Reshaping a nanobody against an archaeal PHP domain

The surface this nanobody covers is a patch of helices and loops on a PHP domain-containing protein from Archaea. It offers acidic and basic side chains, exposed backbone and some nonpolar ground. Every structure and outcome here comes from computation, and none has been measured.

The target sequence: MRARGLGAEIIVVHGETIVEPVIPGTNHVAVSCPEVDILAHPGLITVDDAELARENGVTLELSARKGHCLGNGHVAGVAREVGVPVVIDTDTHAPGDLLDYDMARRVGLGAGLDESEVEEALVKNPRKLLKGNGII

The starting nanobody: QVQLQESGGGLVQAGGSLRLSCAASAAIFRLFSMGWYRQAPGKERAAAAAAYREGNTYAADSVKGRFTISRDNAKNTVYLQMNSLKPEDTAVYYCAAAKNPEFGFGYWGQGTQVTVSS

Predicted starting complex, target first:
């Protein structure tokens, strides 16, 4: 007998950006919640909160969105130090074309990822998330 | 707050049985796959058995047919029934939990010693 997950969805919480007002402590609350799958653009996330994210299976998202991307380098560095997975989101719903992929790749490189880490963030980690949530 | 609590280790004669228990918090039990790893003296920690949240189970070749993993939903507890124990099963056994095992295990118990004597 196969048990189904929580409705085959990915739960995303928007994190503390650098440029927009967000309630302080939003990152901490999100990573403390095992139901959350992705914490988007978490700005200047602390190492302690990144460790909670790793423990609770919360993936961190690098953003291509203007302004939100200013924290990407910090997020990538903390994620690498702690060992928490990252994904890259271009904030677009257009079908994947070469321009969408190339922009997302450059966002990752600009955040300090190498090519292998970019492939993880754009391809492998999203696939692992979908499989883990029973979507594919 | 304690997320995983192991019990049931001890000393047992070869050919005997033990049952290990891992009590989990409600959130971990509901949302995470759970498993047992073991570390023998001088060796690296290795997976012994797992109960995935989809319902399927895994057992390492070295313990297949002898170890059975199960869960008690009323107690938020996962059990490892170990039968036909051998001296080479002597190890510290760790309960572990992962929301997505492909990303690795995020929670670990403190470990419980199992010693199998000749």
């Amino acid at each position: 007998m196969r048990a189904r997950g929580l409705g085959a969805e990915i739960i995303v919480v928007h994190g503390e950006t650098i440029v927009e007002p967000v309630i302080p402590g939003t990152n901490h609350v999100a990573v403390s919640c095992p139901e959350v799958d992705i914490l988007a653009h978490p700005g200047l996330i602390t190492v302690d909160d990144a460790e909670l994210a790793r423990e609770n299976g919360v993936t961190l998202e690098l953003s291509a969105r203007k302004g939100h991307c200013l924290g990407n380098g910090h997020v990538a560095g903390v994620a690498r130090e702690v060992g928490v997975p990252v994904v890259i989101d271009t904030d677009t719903h257009a079908p994947g074309d070469l321009l969408d992929y190339d922009m997302a790749r450059r966002v990752g490189l600009g955040a300090g990822l190498d090519e292998s880490e970019v492939e993880e963030a754009l391809v492998k980690n999203p696939r692992k998330l979908l499989k883990g949530n029973g979507i594919i | 707050q304690v997320q995983l609590q192991e019990s049931g280790g001890g000393l047992v004669q070869a050919g005997g049985s033990l049952r290990l228990s891992c009590a989990a918090s409600a959130a971990i039990f509901r949302l995470f796959s759970m498993g047992w790893y073991r570390q023998a003296p001088g060796k690296e920690r290795a997976a012994a058995a797992a109960a995935y949240r989809e319902g399927n189970t895994y057992a390492a070749d070295s313990v297949k047919g002898r170890f059975t993993i199960s869960r008690d939903n009323a107690k938020n507890t996962v059990y490892l029934q170990m039968n036909s124990l051998k001296p080479e099963d002597t190890a510290v056994y760790y309960c572990a939990a992962a929301k997505n095992p492909e990303f690795g295990f995020g929670y670990w118990g403190q470990g419980t010693q199992v010693t199998v004597s000749s």

Numbering runs sequentially along each chain, without an antibody numbering scheme. Swaps are always in the binder, within its loops CDR1, CDR2 and CDR3. Each variant is built on and compared with the parent, meaning the best design so far.

We begin in CDR3, where N100 hydrogen-bonds to the backbone of target K128, and F103 rests against target P85, N125, K128 and L129. True or false: N100E with F103L changes predicted binding very little? False; it deteriorates sharply, and no reliable pose emerges. Glutamate cannot donate a hydrogen bond as asparagine can, and leucine is smaller than phenylalanine, so either could be responsible.

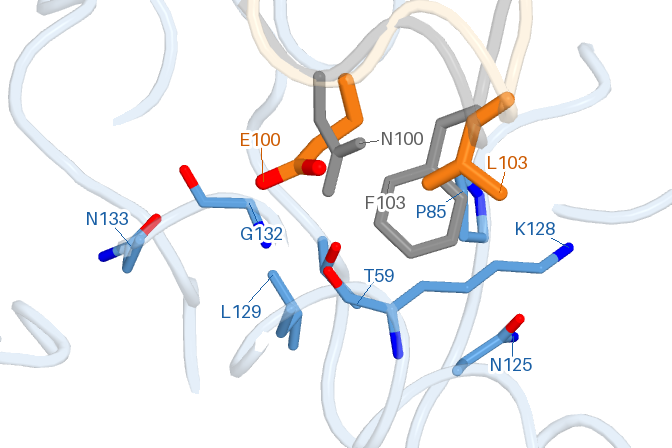
N100E and F103L laid onto the parent's pose near target P85, K128 and L129, with old side chains gray, new ones orange and target residues blue. Throughout, dashed lines are the polar contacts of just the one model drawn; the text counts only contacts that most of the models share.

Binder L31, in CDR1, lies against target P34 and E35, while F103 occupies the patch around target L129. What is the predicted effect of L31I with F103L? Negative. Both new residues keep their predecessors' partners, so the contacts do not explain the drop. Leucine may simply cover the patch less well than a flat ring.

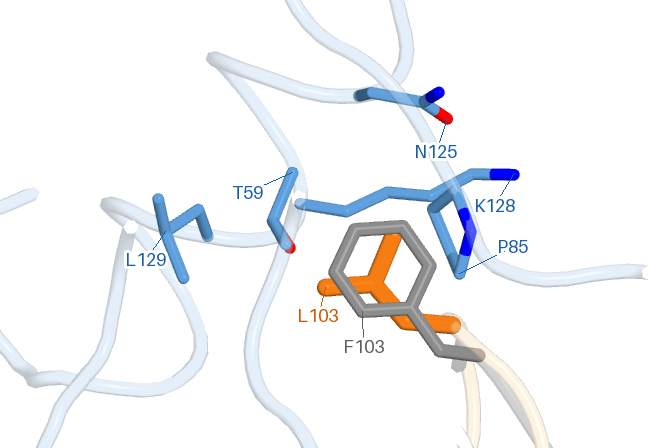
F103L beside target P85, N125, K128 and L129.

Now take L31, on target P34 and E35, together with N100, bonded to the target's K128 backbone. Do L31F and N100L bring stronger predicted binding? No, it weakens greatly, and the complex cannot be modelled with confidence. Leucine's side chain cannot hydrogen-bond, a plausible cause, though this pair alone cannot separate the swaps.

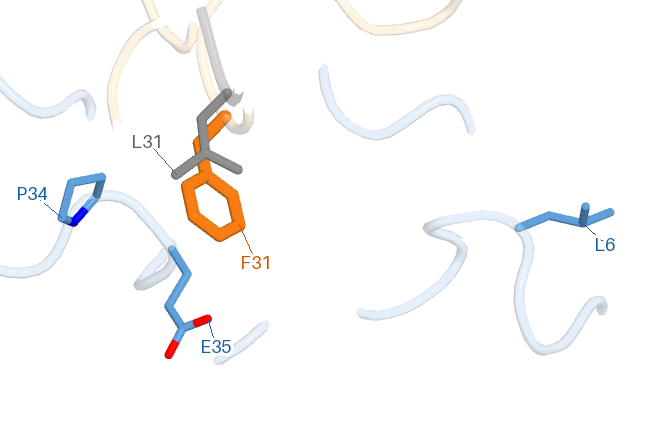
L31F beside target L6, P34 and E35.

Y107, in CDR3, leans on target E55 and N56 and hydrogen-bonds to the latter; N100 holds the target's backbone at K128. Up, down or flat: predicted binding after N100G and Y107A? Down, a long way, with no dependable placement of the binder. These swaps strip away two polar side chains, probably removing support from both sides of the loop.

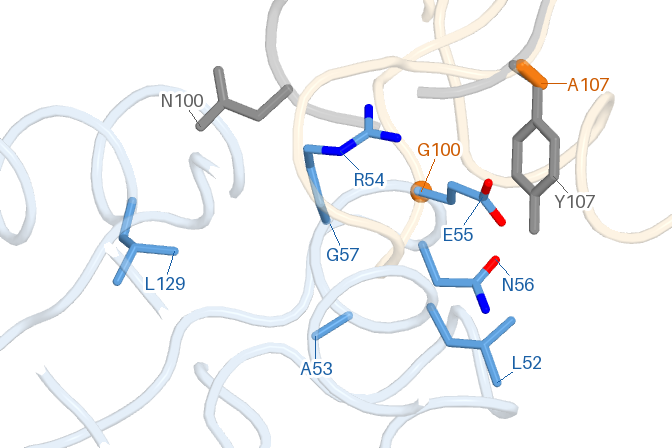
N100G and Y107A laid onto the parent's pose near target E55, N56 and L129.

In CDR1, R30 forms a salt bridge with target E35, and F32 sits against target P34 and N56. True or false: R30L with F32Y leaves modelled binding about the same? False; it falls steeply, and the pose becomes uncertain. Leucine gives up the charge pairing, while tyrosine adds a hydroxyl that may not fit, and we cannot tell which matters more.

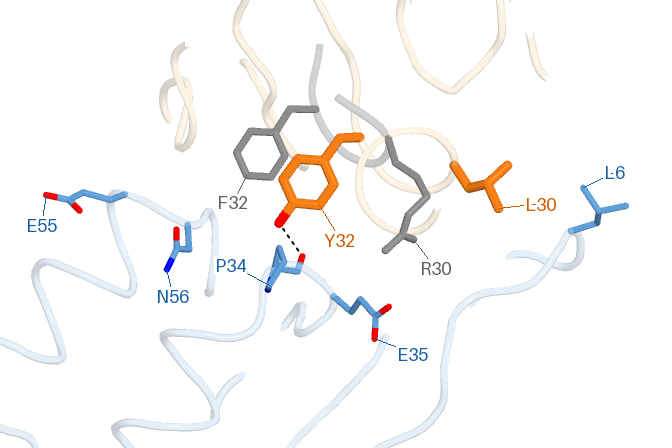
R30L and F32Y near target P34, E35 and N56.

F32 has target P34 and N56 as neighbours, while G106 in CDR3 only grazes target R54 and E55. What verdict describes the predicted effect of F32W with G106R? Negative, strongly so, with no convincing pose. Both swaps add bulk, and arginine also restricts a backbone that glycine leaves flexible, so crowding or loop strain seems likely.

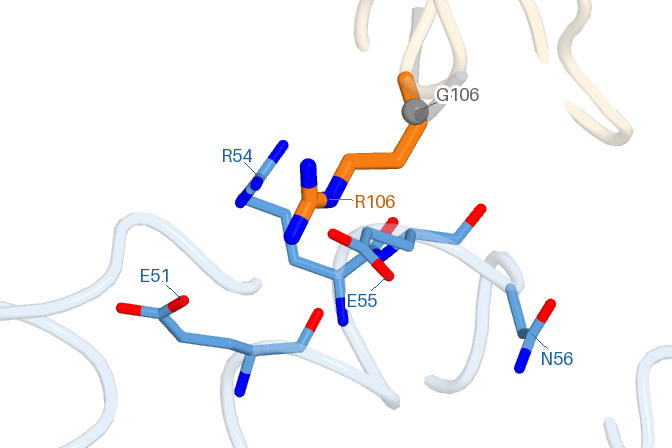
G106R laid onto the parent's pose near target R54, E55 and N56.

L31 contacts target P34 and E35, and F105 in CDR3 just brushes target R54. Is binding expected to strengthen with L31F and F105V? Yes, and this variant becomes the parent. F31 and V105 keep the same neighbours. Binder K99 gains packing on target P34, E35 and N56 but loses its hydrogen bond to the G57 backbone, and R30 loses its salt bridge to target E35.

An aromatic ring often sits well on proline, though F105V may equally deserve credit. The result also points to N100L as the trouble in the earlier L31F pair.

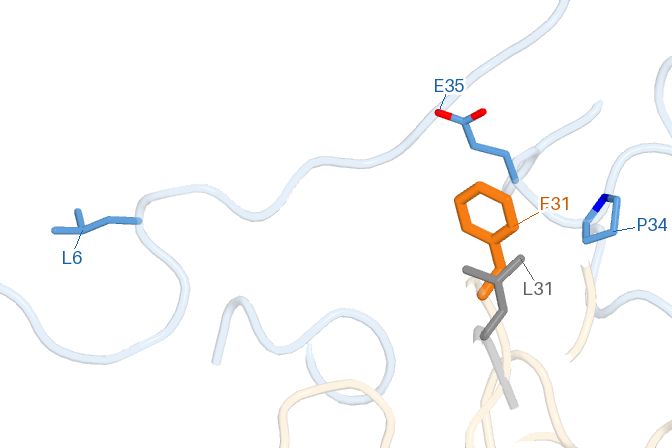
L31F alongside target L6, P34 and E35.

In this parent, K99 in CDR3 hydrogen-bonds to the backbone of target P34, V36 and N56 and forms a salt bridge with D37. Y107 lies on target E55 and N56. Does predicted binding go up, go down or stay flat with K99S and Y107F? Far down, and the binder finds no settled position. Serine lacks lysine's reach and charge, and phenylalanine lacks tyrosine's hydroxyl, so polar contacts are probably lost at both sites.

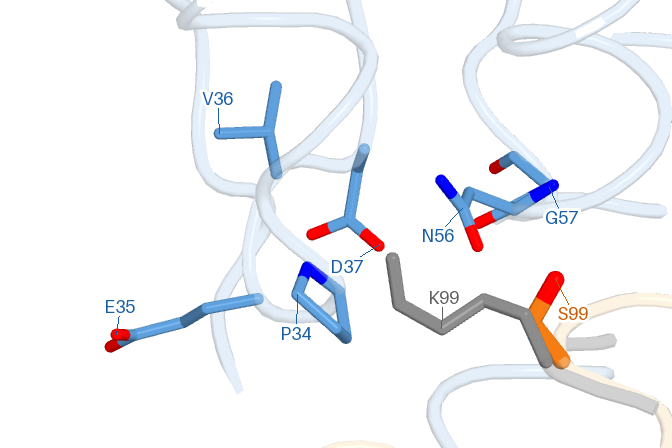
K99S laid onto the parent's pose near target P34, V36, D37 and N56.

F103 covers target P85, N125, K128 and L129, and Y107 hydrogen-bonds to target N56. True or false: F103Y with Y107T makes little difference to computed binding? False; it worsens greatly, leaving no trustworthy pose. The added hydroxyl may suit the largely nonpolar patch poorly, and threonine may be too short to stand in for tyrosine.

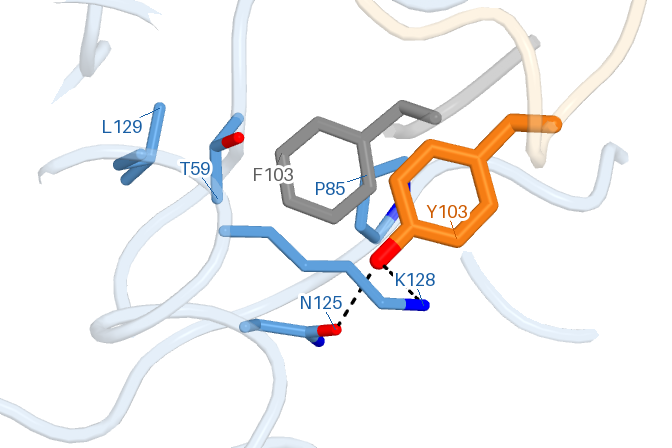
F103Y beside target P85, N125, K128 and L129.

Consider K99, among the target's backbone groups beside D37, and F103, against target P85 and L129. How do K99Y and F103L affect predicted binding? Negatively, by a wide margin, and the placement is unreliable. An earlier variant with L103 still docked, so suspicion falls on tyrosine, which cannot mimic lysine's compact, charged tip.

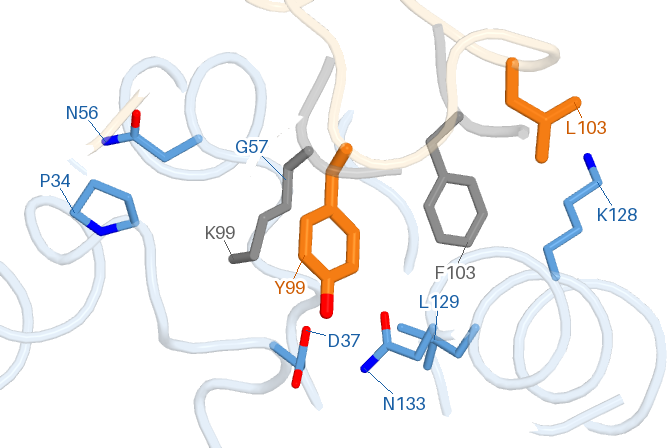
K99Y and F103L laid onto the parent's pose near target D37, N56, K128 and L129.

A27 in CDR1 hardly meets target P34, and R53 in CDR2 now hydrogen-bonds to target N133. Do A27G and R53K give stronger modelled binding? Yes, and both swaps join L31F and F105V in the parent. G27 remains marginal, and K53 makes no lasting contact with the target. The contacts do not explain the gain, though that hydrogen bond appears dispensable.

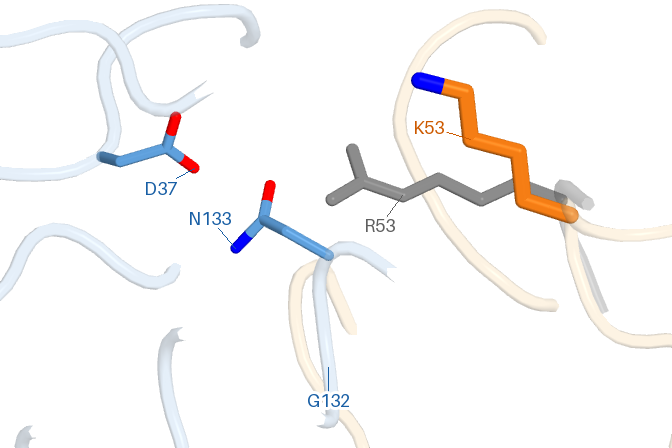
R53K near target D37, G132 and N133.

E102 in CDR3 lies along target K128 and K131, forming a salt bridge with the latter, while F103 meets target P85, N125, K128 and L129. Up, down or flat for predicted binding with E102Y and F103Y? Down, substantially. Y102 trades target K131 for N133 and G134, and Y103 hydrogen-bonds to the N125 backbone. Binder Y37 and A50 also reach target I136. These additions apparently cannot repay the lost charge pair or the cost of placing a hydroxyl in the nonpolar patch.

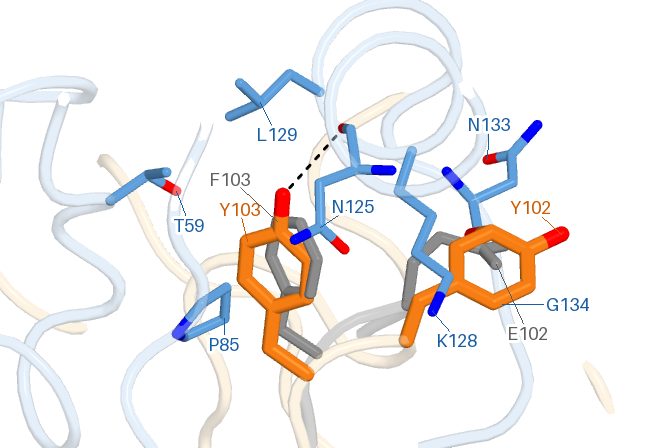
E102Y and F103Y near target P85, N125, K128 and N133.

F32 rests on target P34 and N56, while E54 in CDR2 skims target G132, N133 and G134. True or false: predicted binding scarcely moves with F32Q and E54S? False; it drops heavily, and no credible pose remains. Since E54 contributes so little contact, losing the ring against the proline is the likelier cause.

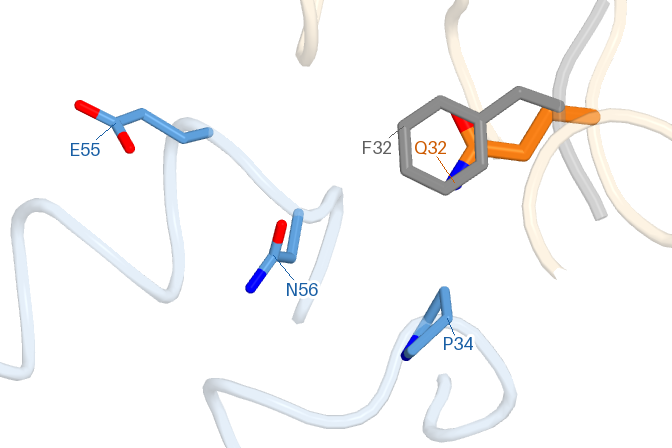
F32Q beside target P34, E55 and N56.

F31 presses on target P34 and E35, and F103 on target P85, N125, K128 and L129. What, is the computed effect on binding of F31L with F103Q? Negative, and markedly so. L31 keeps its partners, but Q103 retains only target P85 and K128, and the binder shifts. R30 regains its salt bridge, while N100 loses its hydrogen bond and K99 comes close to the like charge of target R4. Polar glutamine probably holds the leucine patch poorly, although the reversal at 31 may contribute.

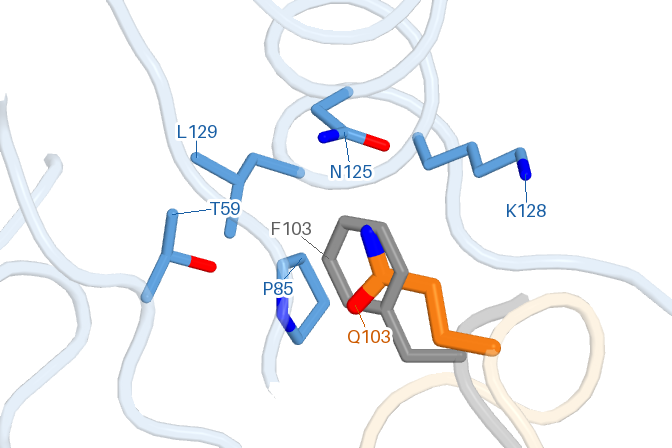
F103Q beside target P85, N125, K128 and L129.

F31 and K99 both meet target P34 and E35, with the lysine bonded to the backbone of P34, V36 and N56. Do F31Y and K99L strengthen predicted binding? No, it weakens severely, and the docking is left in doubt. Leucine's side chain can make none of those bonds, which seems a bigger disturbance than a hydroxyl added at 31.

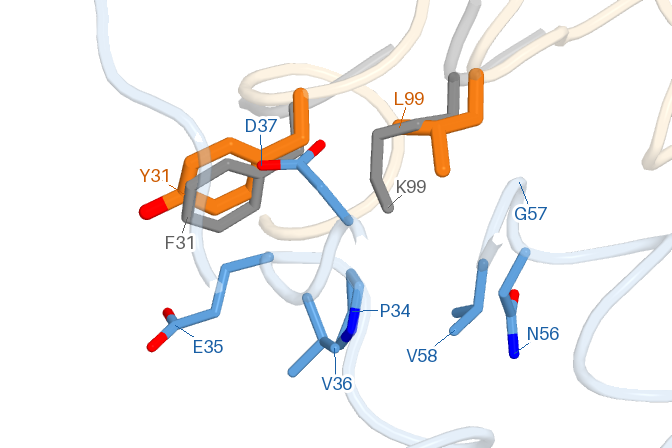
F31Y and K99L laid onto the parent's pose near target P34, E35, V36 and N56.

E54 sits at the fringe near target G132, and Y107 lies across target E55 and N56, hydrogen-bonding to N56. After E54Q and Y107Q, is modelled binding up, down or flat? Down. Q54 gains a hydrogen bond to the target's G132 backbone. Q107 keeps the bond to N56 and the contact with E55 but no longer packs on N56, while binder K99 exchanges its N56 backbone bond for a salt bridge with target D37. This suggests that tyrosine's ring matters beyond its hydrogen bond.

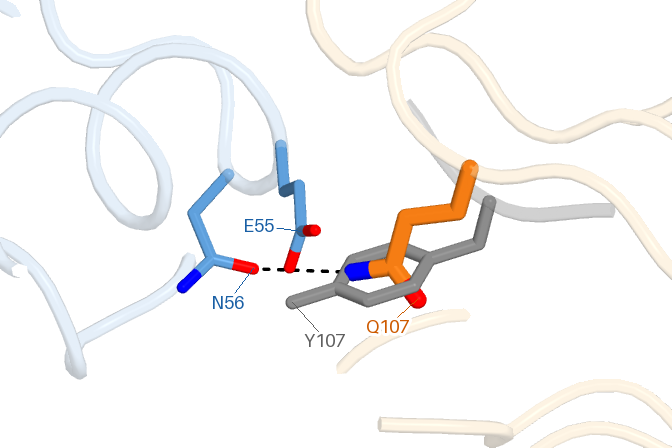
Y107Q beside target E55 and N56.

N100 bonds to the target's K128 backbone and touches G132, next to where F103 covers target P85, N125, K128 and L129. True or false: N100F with F103H leaves predicted binding nearly unchanged? False; it deteriorates greatly. F100 packs against target L129 and G132 without the hydrogen bond, H103 lets go of N125 and L129, and binder E102 loses target K131. Nonpolar bulk at 100 and a smaller, polar ring at 103 seem to invert what this site prefers.

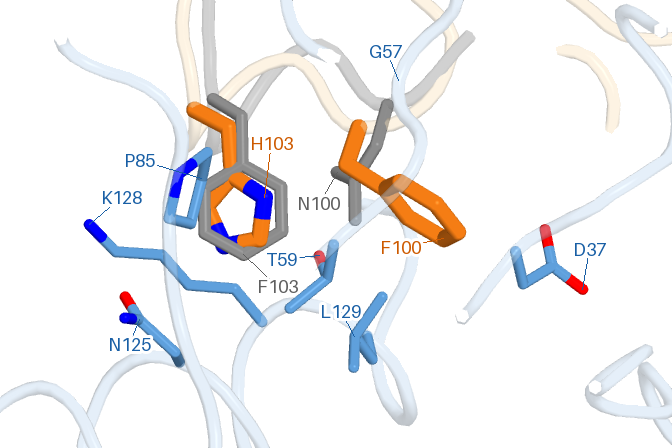
N100F and F103H near target P85, N125, K128 and L129.

F31 lies on target P34 and E35, and N100 links to target K128 and G132. What do F31R and N100S do to expected binding? Harm, and a great deal of it. R31 leaves target P34, bonds to the E35 backbone and forms a salt bridge with D37, while S100 has no stable partner. The binder moves: R30 and K99 gain salt bridges, but E102 loses its own. Extra charge pairs on the acidic loop apparently cannot replace the ring's packing and asparagine's reach.

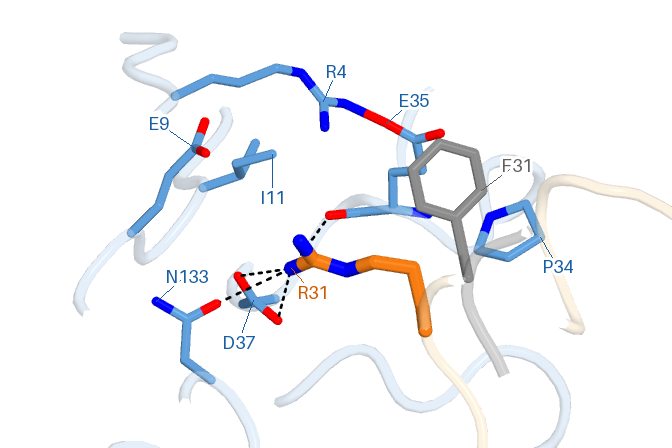
F31R near target P34, E35 and D37.

The best design overall carries A27G, L31F, R53K and F105V. Its interface is modelled with confidence, and it is predicted to bind far better than the start.

Its sequence: QVQLQESGGGLVQAGGSLRLSCAASAGIFRFFSMGWYRQAPGKERAAAAAAYKEGNTYAADSVKGRFTISRDNAKNTVYLQMNSLKPEDTAVYYCAAAKNPEFGVGYWGQGTQVTVSS

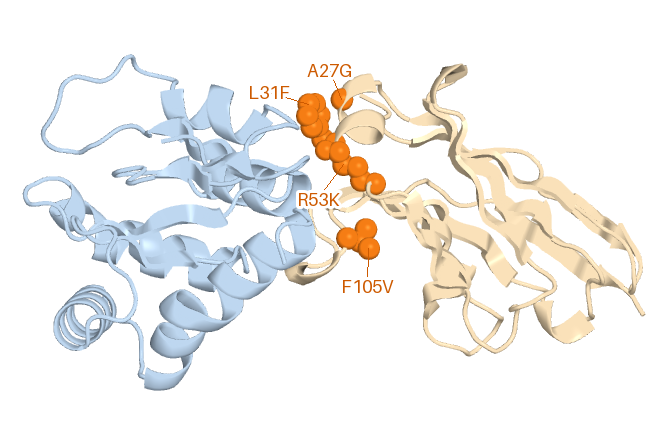
The final complex, with the target pale blue, the binder pale orange and the side chains that differ from the start as orange spheres.

So what does this target want? Swaps came in pairs, so each preference is an inference. Around target P34, E35 and N56, the predictions favor phenylalanines at binder positions 31 and 32, a lysine at 99 to reach the exposed backbone, and a tyrosine at 107 that both packs and hydrogen-bonds. Around target P85 and K128 to K131, they favor asparagine at 100 for the backbone bond, glutamate at 102 to meet K131, and phenylalanine at 103 for the nonpolar patch.

Peripheral positions 27, 53 and 105 accept smaller side chains. The predictions argue against replacing K99 or N100, putting smaller or more polar residues at 103, altering the rings at 32 and 107, and chasing new salt bridges or hydrogen bonds at the expense of these central contacts.